Designing an antibody against a Prevotellaceae PqqD family protein

The site on this PqqD family protein from Prevotellaceae mixes greasy side chains with charged ones, most of them acidic, across strands and helices. A binder has to cover the nonpolar surface while offering polar partners to the charged groups it takes out of water.

The target sequence is: MKFNPSFQLRTVCGEHVLLATGAELVDFNRLVTLNDTAFDIYQEFANKDFQIADVESFLLQHYDGATTTLVAADVARLIQEMKQEGVVIS

The starting antibody Fv is: VH: EVQLVQSGAEVKKPGSSVKVSCKASGGSFRESPYSWVRQAPGQGLEWMGVILLIFDTTNYAQKFQGRVTITADESTSTAYMELSSLRSEDTAVYYCARGVRSLSYFDSWGQGTLVTVSS VL: NFMLTQPHSVSESPGKTVTISCTRSSGSSLSLNIQWYQQRPGSAPTTVIYENNKRASGVPDRFSGSIDSSSNSASLTISGLKTEDEADYYCQSHSDLKLIFVFGGGTKLTVL

Modelled complex:
Amino acid sequence: MKFNPSFQLRTVCGEHVLLATGAELVDFNRLVTLNDTAFDIYQEFANKDFQIADVESFLLQHYDGATTTLVAADVARLIQEMKQEGVVIS
Amino acid sequence: EVQLVQSGAEVKKPGSSVKVSCKASGGSFRESPYSWVRQAPGQGLEWMGVILLIFDTTNYAQKFQGRVTITADESTSTAYMELSSLRSEDTAVYYCARGVRSLSYFDSWGQGTLVTVSS
Amino acid sequence: NFMLTQPHSVSESPGKTVTISCTRSSGSSLSLNIQWYQQRPGSAPTTVIYENNKRASGVPDRFSGSIDSSSNSASLTISGLKTEDEADYYCQSHSDLKLIFVFGGGTKLTVL
């Protein structure tokens, strides 16, 4: 899977957002907000093909208090939501 | 020193619409998100939707999708919420709320507008 | 979507410390972002805590916020409790990727 290149990163109010451009504006939420965790994932994987396991490994290395059980559930939910919004594509 | 001043109380009949205004002073109107939150008598806070002019974007809670319209007039620094097909359960105080420094929280609240829906 | 669950009421004596909990039903616990609002009877809400633990302008140091990622929860703590702190308190968060906001059911704080 990869991040959809039709989304552009913007900063507003000190926060990070992805804005959809082109034809994908019709089918997806035009504005997607990135919290600190989602932004860190975006920065690591924006230009790479990746899988869920890569994201899990990244979070386990970079977040204090992250456990395998918490990370597995959180990543599965986040990736599903990102696919639903069109931010992540196969 | 941001202030949000809302329009006055309204009494409406079932099936009609109401449009509440929220005039902002201070800060950047175009870059700030404006949310609408309601509170029925004796009940909690319920988020309705948000407008963010800089991205020409609105987003609505699923419960209100199709009945609520949130707009803004940059020239008067005024946000609006219109709720259609009013029912008695829409009787509430309607608040506008603004995030000046964040998309994630509100740092300013209007005084509230009571909308009463009765026959 | 998710829910934020708060106790219906809490009470404590002046000068003591009270803690109000807020538990998120689902979502990424690593991205927990909780706000707290105070509402006195007949008044609009005011912001007390934003971004888990940051005090809004003019909010006294006796108000503090914290999170517990392992339990997907947040806490508002009020120390040196005063009678003017008697109010309803709401936690709030949004979805991980969208501007869809959710409030907790509210907690009535009584200062005996």
């Amino acid at each position: 899977m990869k991040f959809n290149p039709s989304f552009q990163l913007r900063t507003v109010c000190g926060e990070h957002v992805l804005l959809a451009t082109g034809a994908e504006l019709v089918d997806f939420n035009r504005l997607v907000t990135l919290n600190d965790t989602a932004f860190d994932i975006y920065q690591e994987f924006a230009n790479k093909d990746f899988q869920i396991a890569d994201v899990e490994s990244f979070l386990l290395q970079h977040y204090d208090g992250a456990t395998t059980t918490l990370v597995a559930a959180d990543v599965a939910r986040l990736i599903q939501e990102m696919k639903q919004e069109g931010v992540v594509i196969s | 020193e941001v202030q949000l001043v809302q329009s006055g109380a309204e009494v409406k009949k079932p099936g009609s619409s109401v449009k509440v205004s929220c005039k902002a002073s201070g800060g950047s109107f175009r870059e700030s998100p404006y949310s609408w939150v309601r509170q029925a008598p004796g009940q909690g806070l319920e988020w309705m939707g948000v407008i963010l002019l800089i991205f020409d974007t609105t987003n609505y809670a699923q419960k209100f999708q199709g009945r609520v319209t949130i707009t803004a007039d940059e020239s008067t620094s005024t946000a609006y919420m219109e709720l259609s097909s009013l029912r008695s359960e829409d009787t509430a105080v309607y608040y506008c709320a603004r995030g000046v420094r964040s998309l994630s929280y509100f740092d300013s609240w209007g005084q509230g507008t009571l909308v009463t829906v009765s026959s | 979507n998710f829910m934020l669950t708060q106790p219906h009421s809490v009470s404590e004596s002046p000068g003591k410390t009270v803690t109000i909990s807020c538990t998120r039903s689902s979502g990424s616990s690593l991205s927990l972002n909780i706000q707290w609002y105070q509402q006195r009877p007949g008044s609009a809400p005011t912001t007390v805590i934003y971004e888990n633990n940051k005090r809004a302008s003019g909010v006294p140091d006796r108000f503090s916020g914290s999170i517990d990622s392992s339990s997907n929860s947040a806490s508002l703590t009020i120390s040196g409790l005063k009678t003017e702190d008697e109010a309803d308190y709401y936690c709030q968060s949004h979805s991980d990727l969208k501007l869809i906001f959710v409030f907790g059911g509210g907690t009535k704080l009584t200062v005996l």

Binder residues are always marked heavy or light and are numbered sequentially along each chain, not by an antibody scheme; unmarked residues belong to the target. All structures and outcomes here are computed by a predictive model, not measured in an assay. Each round alters the working design, the best so far.

1. Light Ser26 changes to Glu, light Ser28 to Asn and light Lys98 to Glu. The first serine rests against Arg77, the second grazes Asp74, and the lysine forms a salt bridge with Glu85. The variant ranks far worse and is dropped. It cannot be placed reliably on the target, but a likely cause is the charge reversal facing Glu85, which would turn attraction into repulsion.

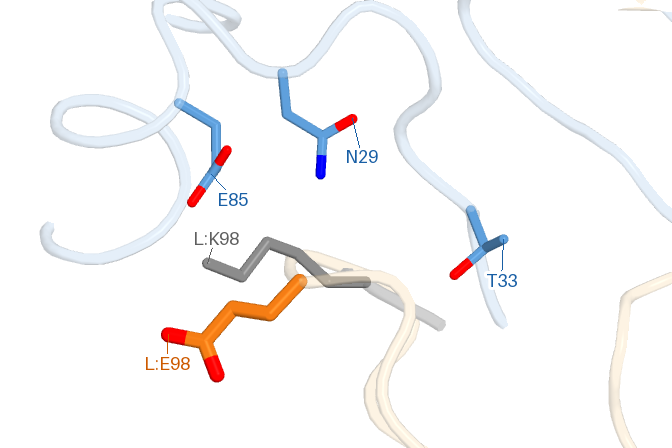
Light Lys98 to Glu, laid onto the earlier pose, with the old side chain gray, the new one orange and target Asn29, Thr33 and Glu85 blue. In every panel, a dashed line is a polar contact in that particular model; the discussion ignores those that don't recur across predictions.

2. Heavy Asp56 changes to Gly, heavy Ser102 to Ile and light Ser31 to Gly. The aspartate has no steady contact, heavy Ser102 hydrogen-bonds to Glu15, and light Ser31 lies against Asn35. Predicted binding is essentially unchanged, so the working design stays. The isoleucine and heavy Arg101 now press on Glu15, and added packing may offset the hydrogen bonds lost there and at Asp74.

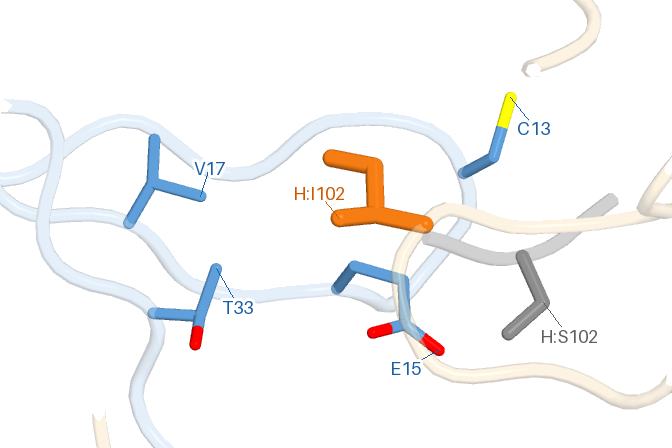
Heavy Ser102 to Ile, with target Cys13, Glu15, Val17 and Thr33.

3. The changes are heavy Arg101 to Tyr and light Leu97 to Ile. The arginine only brushes Cys13, whereas the leucine, in CDR-L3, nestles among Val32, Leu78, Glu81 and Met82 and pairs its backbone with that of Thr33. The combination is predicted to be damaging and is discarded. No dependable pose emerges; branching next to the backbone may suit the leucine's niche poorly, though the tyrosine could also contribute.

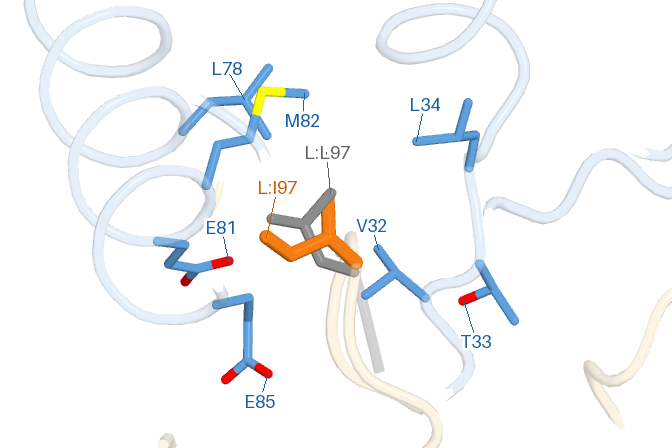
Light Leu97 to Ile, with target Val32, Thr33, Leu78, Glu81 and Met82.

4. Heavy Phe55 changes to Leu and light Leu97 to Pro. The phenylalanine, in CDR-H2, covers the strand residues Val12, Val17, Leu19 and Leu31, and light Leu97 has its backbone bond to Thr33. This pair ranks worse and is not kept. Its placement is uncertain, but proline lacks an amide hydrogen for backbone pairing, and leucine offers the strands less surface than a ring.

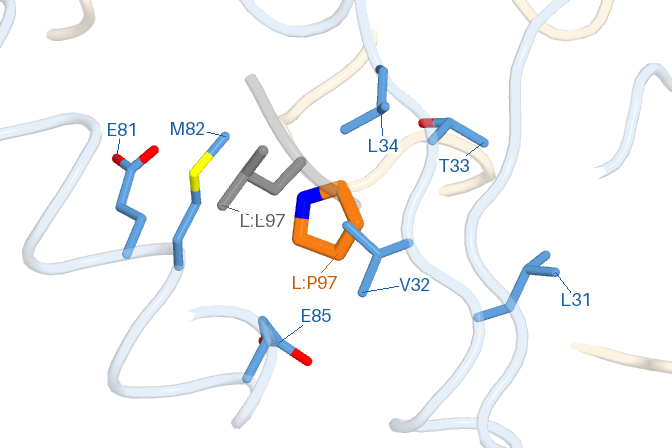
Light Leu97 to Pro, with target Val32, Thr33, Glu81 and Met82.

5. This round takes heavy Phe55 to Pro, heavy Leu103 to Lys and light Asp96 to Thr. The ring covers the strand patch, the leucine contacts Val12 and Glu15, and the aspartate sits near the like-charged Glu81. Predicted binding is greatly reduced, and the set is rejected. With no trustworthy pose, one can only infer that removing two hydrophobic contacts around Val12 is costly.

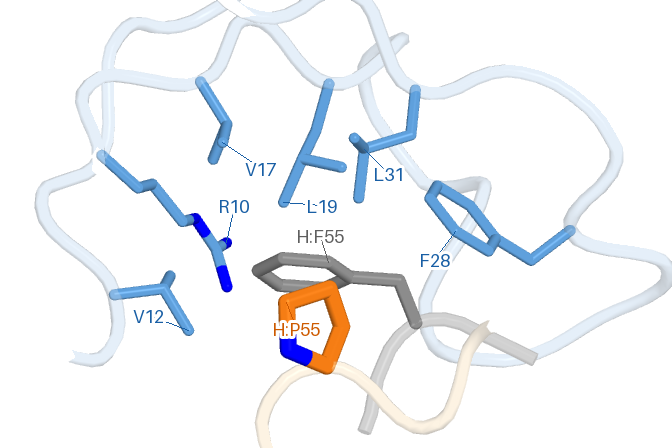
Heavy Phe55 to Pro, with target Val12, Val17, Leu19 and Leu31.

6. Heavy Leu52 changes to Trp, light Leu97 to Val and light Lys98 to Asn. The first has no steady partner, the second fills its niche beside Thr33, and the third pairs with Glu85. The trio is predicted to be deleterious and is dropped. Tryptophan reaches Glu15, Val17 and Leu31, but valine loses Leu78 and the Thr33 bonds, and asparagine trades the salt bridge for a hydrogen bond. The CDR-L3 losses probably outweigh the new packing.

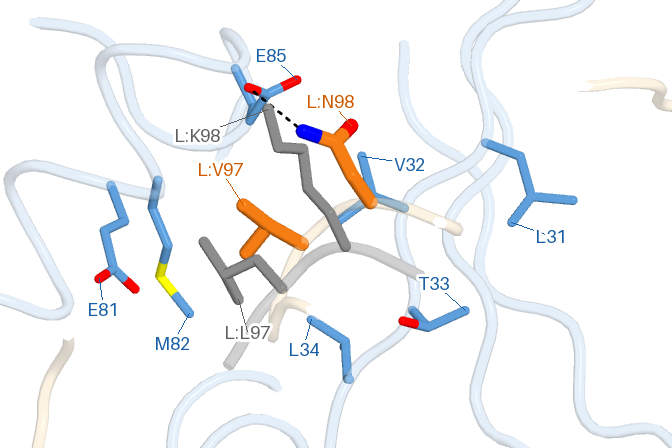
Light Leu97 to Val and light Lys98 to Asn, with target Val32, Thr33, Met82 and Glu85.

7. The changes are light Ser29 to Lys and light Lys98 to Tyr. The serine hydrogen-bonds to Asp74, and the original lysine pairs with Glu85. The result ranks worse, leaving the working design in place. Its contacts cannot be read reliably, but a new positive charge in CDR-L1 apparently does not make up for the one removed opposite Glu85.

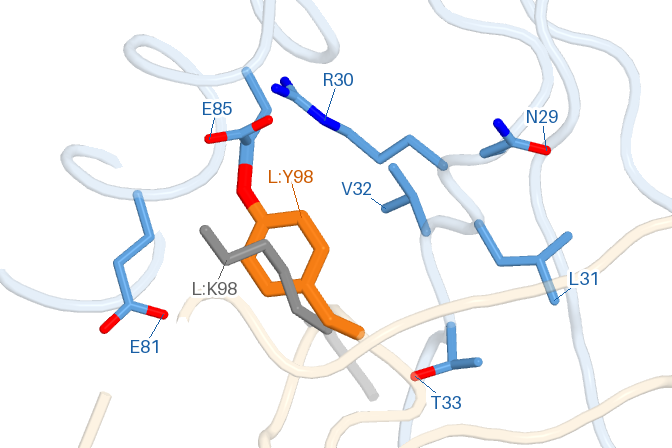
Light Lys98 to Tyr, with target Thr33, Glu81 and Glu85.

8. Heavy Ser102 changes to Asp, light Ser28 to Ala and light Leu30 to Ile. The old residues respectively bond to Glu15, graze Asp74, and lean on Thr37 and Leu59. The set is predicted to be severely damaging and is discarded. The pose is unresolved; repulsion between the aspartate and Glu15 is plausible, and the reshaped leucine position may add to the cost.

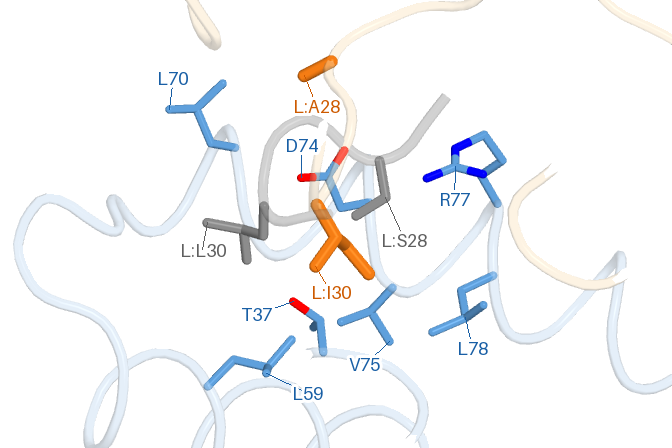
Light Leu30 to Ile and light Ser28 to Ala, with target Thr37, Leu59, Asp74 and Arg77.

9. In CDR-L1, light Ser26 changes to Arg and light Ser31 to Phe. These serines touch Arg77 and Asn35, respectively. The pair is predicted to be neutral and is not adopted. The arginine finds no steady partner, while the phenylalanine spreads over Asn35, Thr37, Asp74 and Leu78 and bonds to Asn35 through its backbone. There seems to be room for a ring, although these extra contacts bring no net gain.

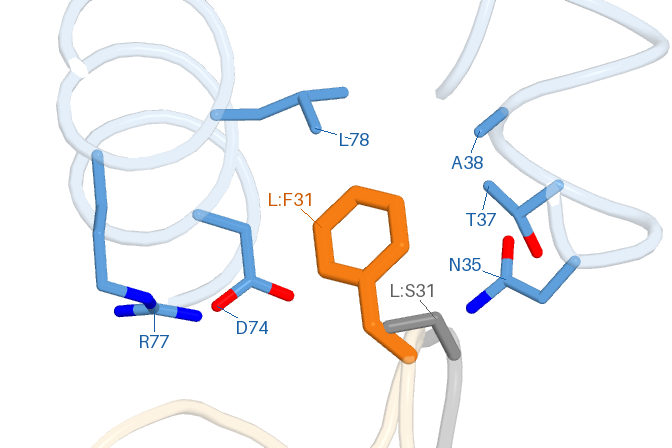
Light Ser31 to Phe, with target Asn35, Thr37, Asp74 and Leu78.

10. Heavy Phe55 changes to Met and heavy Val100 to Ile. The ring lies on the strand patch, and the valine skims Cys13. The changes are predicted to be tolerated, without displacing the working design. Methionine keeps Val12, Leu19 and Leu31 but loses Val17, isoleucine still skims Cys13, and heavy Leu103 gains contact with that cysteine. A long, flexible hydrophobe can apparently do much of the ring's job.

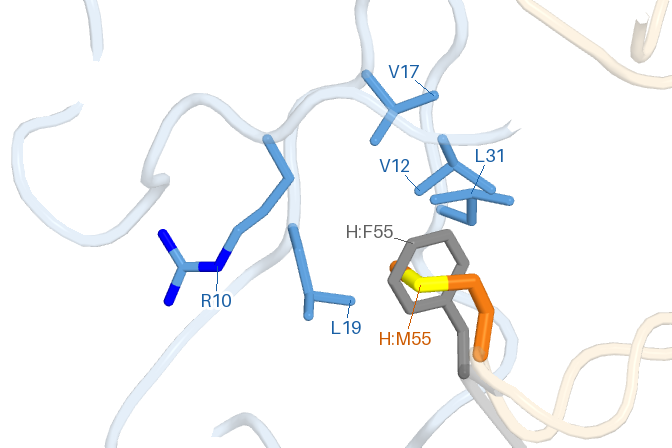
Heavy Phe55 to Met, with target Val12, Val17, Leu19 and Leu31.

11. This round takes light Ser31 to Gly, light Asp96 to Ser and light Leu99 to Tyr. The originals sit against Asn35, near Glu81 and against Thr33, respectively. Predicted binding is reduced, and none is kept. No reliable pose explains why, but the same glycine appears in the neutral round 2, so suspicion falls on the two CDR-L3 changes.

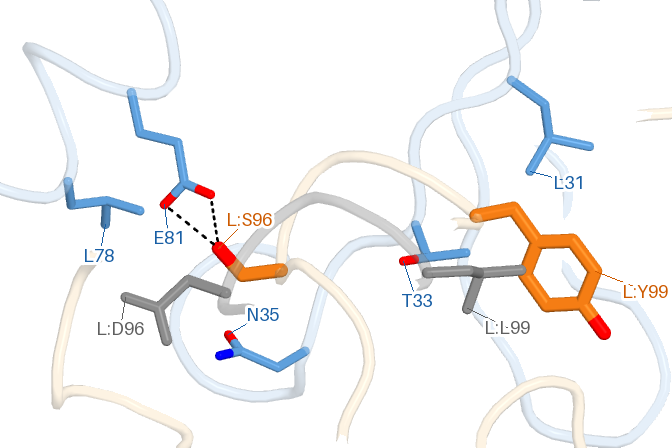
Light Asp96 to Ser and light Leu99 to Tyr, with target Thr33, Asn35 and Glu81.

12. Heavy Thr57 changes to Tyr and heavy Arg101 to Lys. The old residues make only glancing contact, with Leu31 and Cys13 respectively. The variant ranks better and becomes the working design. Tyrosine settles on Leu31, lysine still just brushes Cys13, and light Asp96 gains a salt bridge with Arg77. Either new contact could explain the gain, and neither change can be credited alone.

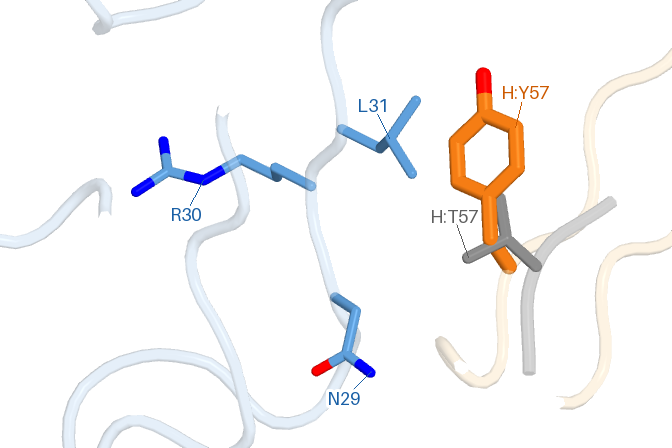
Heavy Thr57 to Tyr, with target Asn29, Arg30 and Leu31.

13. The changes are heavy Ser102 to Thr and light Leu30 to Asp. In the working design, the serine bonds to Glu15 and the leucine lightly touches Thr37, Leu59 and Asp74. The pair is predicted to be deleterious and is dropped. Threonine loses the Glu15 bond, and aspartate bonds to Asn35 while neighboring CDR-L1 bonds disappear. Since round 2 tolerates losing the serine, the likelier problem is an acid replacing a hydrophobe near Asp74.

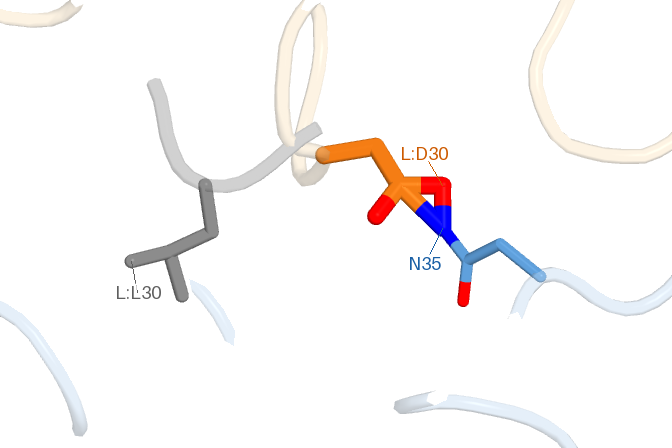
Light Leu30 to Asp, with target Asn35 and the old binder laid onto the new pose.

14. Heavy Ser104 changes to Arg and light Gly27 to Ser. The old serine, in CDR-H3, hydrogen-bonds to Glu15, and the glycine scarcely reaches Arg77. Together the changes are predicted to be advantageous, and both are carried forward. The arginine forms a salt bridge with Glu15 and bonds to the Leu34 backbone, while the new serine hydrogen-bonds to Arg77. Better partners for both charged target residues probably outweigh the hydrogen bonds lost nearby.

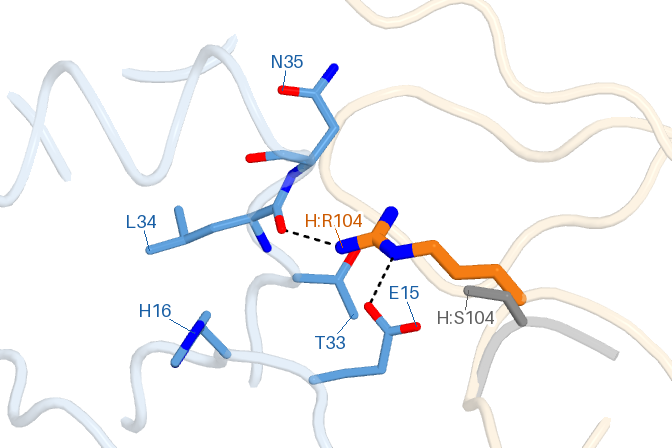
Heavy Ser104 to Arg, with target Glu15, Leu34 and Asn35.

15. Heavy Phe55 changes to Ile and light Asp96 to Tyr. The ring spans the strand patch, and the aspartate pairs with Arg77 while touching Leu78 and Glu81. Predicted binding is sharply reduced, so the working design stands. Isoleucine holds only Leu19 and Leu31; tyrosine contacts Thr33 and Asn35, but the salt bridge and CDR-L1 bonds to Arg77 are lost. Weakening two regions at once may explain the large drop.

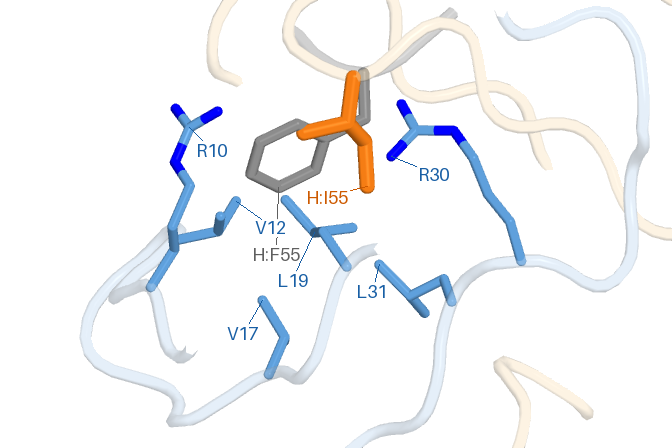
Heavy Phe55 to Ile, with target Val12, Val17, Leu19 and Leu31.

16. This round takes heavy Tyr57 back to Thr, light Ser28 to Asn and light Ser95 to Gly. The tyrosine rests on Leu31, light Ser28 bonds through its backbone to Arg77, and light Ser95 has no steady contact. Predicted binding is improved, and all three changes enter the working design. Threonine keeps the Leu31 contact, suggesting that the ring is dispensable, and asparagine adds packing on Leu70. Glycine hardly meets Thr33, but its flexibility may allow the new backbone bond between light Asp96 and Asn35.

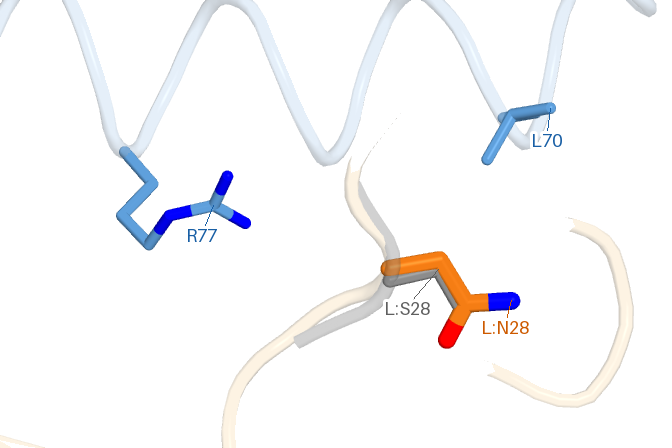
Light Ser28 to Asn, with target Leu70 and Arg77.

17. Heavy Leu52 changes to Tyr and light Asn28 to Met. The leucine grazes Leu31, and the asparagine touches Leu70 and bonds through its backbone to Arg77. The outcome is predicted to be neutral, and neither change is kept. Tyrosine makes no steady contact, while methionine retains both interactions and adds Thr69. That gain may be balanced by CDR-H3 losing contacts with Val12 and Glu15.

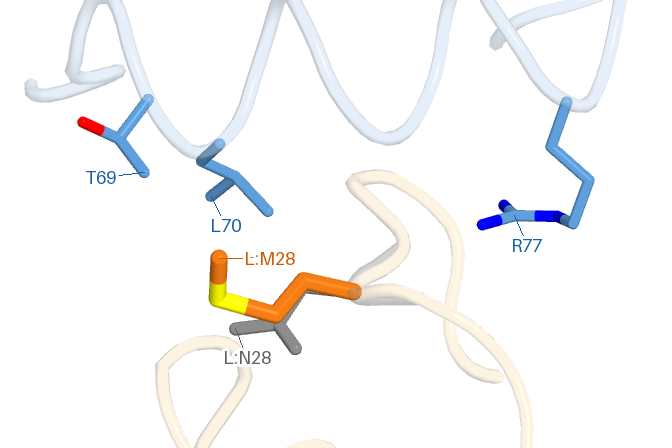
Light Asn28 to Met, with target Thr69, Leu70 and Arg77.

The best design overall comes from round 16; it ranks far better than the start and has a confidently predicted interface. It carries heavy Arg101 to Lys, heavy Ser104 to Arg, light Gly27 to Ser, light Ser28 to Asn and light Ser95 to Gly.

Its sequence is: VH: EVQLVQSGAEVKKPGSSVKVSCKASGGSFRESPYSWVRQAPGQGLEWMGVILLIFDTTNYAQKFQGRVTITADESTSTAYMELSSLRSEDTAVYYCARGVKSLRYFDSWGQGTLVTVSS VL: NFMLTQPHSVSESPGKTVTISCTRSSSNSLSLNIQWYQQRPGSAPTTVIYENNKRASGVPDRFSGSIDSSSNSASLTISGLKTEDEADYYCQSHGDLKLIFVFGGGTKLTVL

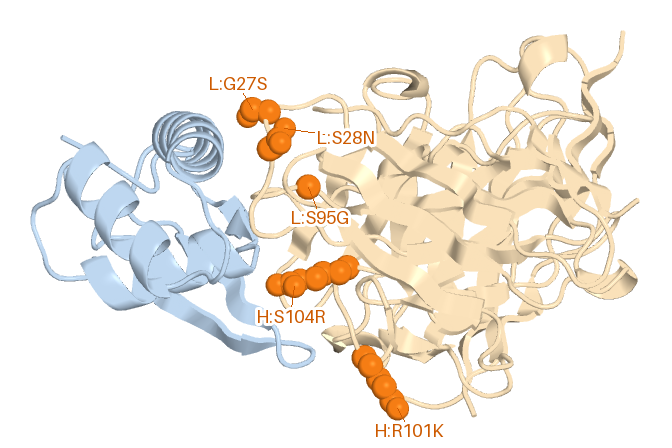
The final complex, with the target pale blue, the binder pale orange and the side chains that differ from the start as orange spheres.

Because every round combines changes, the preferences of single positions remain inferences. On the heavy chain, the predictions favor a broad hydrophobe over Val12, Val17, Leu19 and Leu31. Heavy Phe55 serves and methionine is tolerated, whereas leucine, isoleucine and proline appear only in variants that rank worse. Beside this patch they favor a long, positive side chain, heavy Arg104, which pairs with both Glu15 and Asp36 in the final model, while nonpolar heavy Leu103 covers Val12.

On the light chain, the predictions favor preserving the center of CDR-L3: acidic light Asp96 for Arg77, despite nearby Glu81; light Leu97 for hydrophobic packing and backbone pairing with Thr33; and basic light Lys98 for Glu85. Every variant that replaces one of these ranks worse. In CDR-L1 they favor hydrogen bonding to Arg77, as from light Ser27, and nonpolar light Leu30 against Leu59, Leu70 and Val71, with more freedom at light positions 28 and 31. They argue against new acids facing Glu15, Asp74 or Glu85, against proline or beta-branched residues at heavy 55 and light 97, and against trading these central contacts for extra packing elsewhere.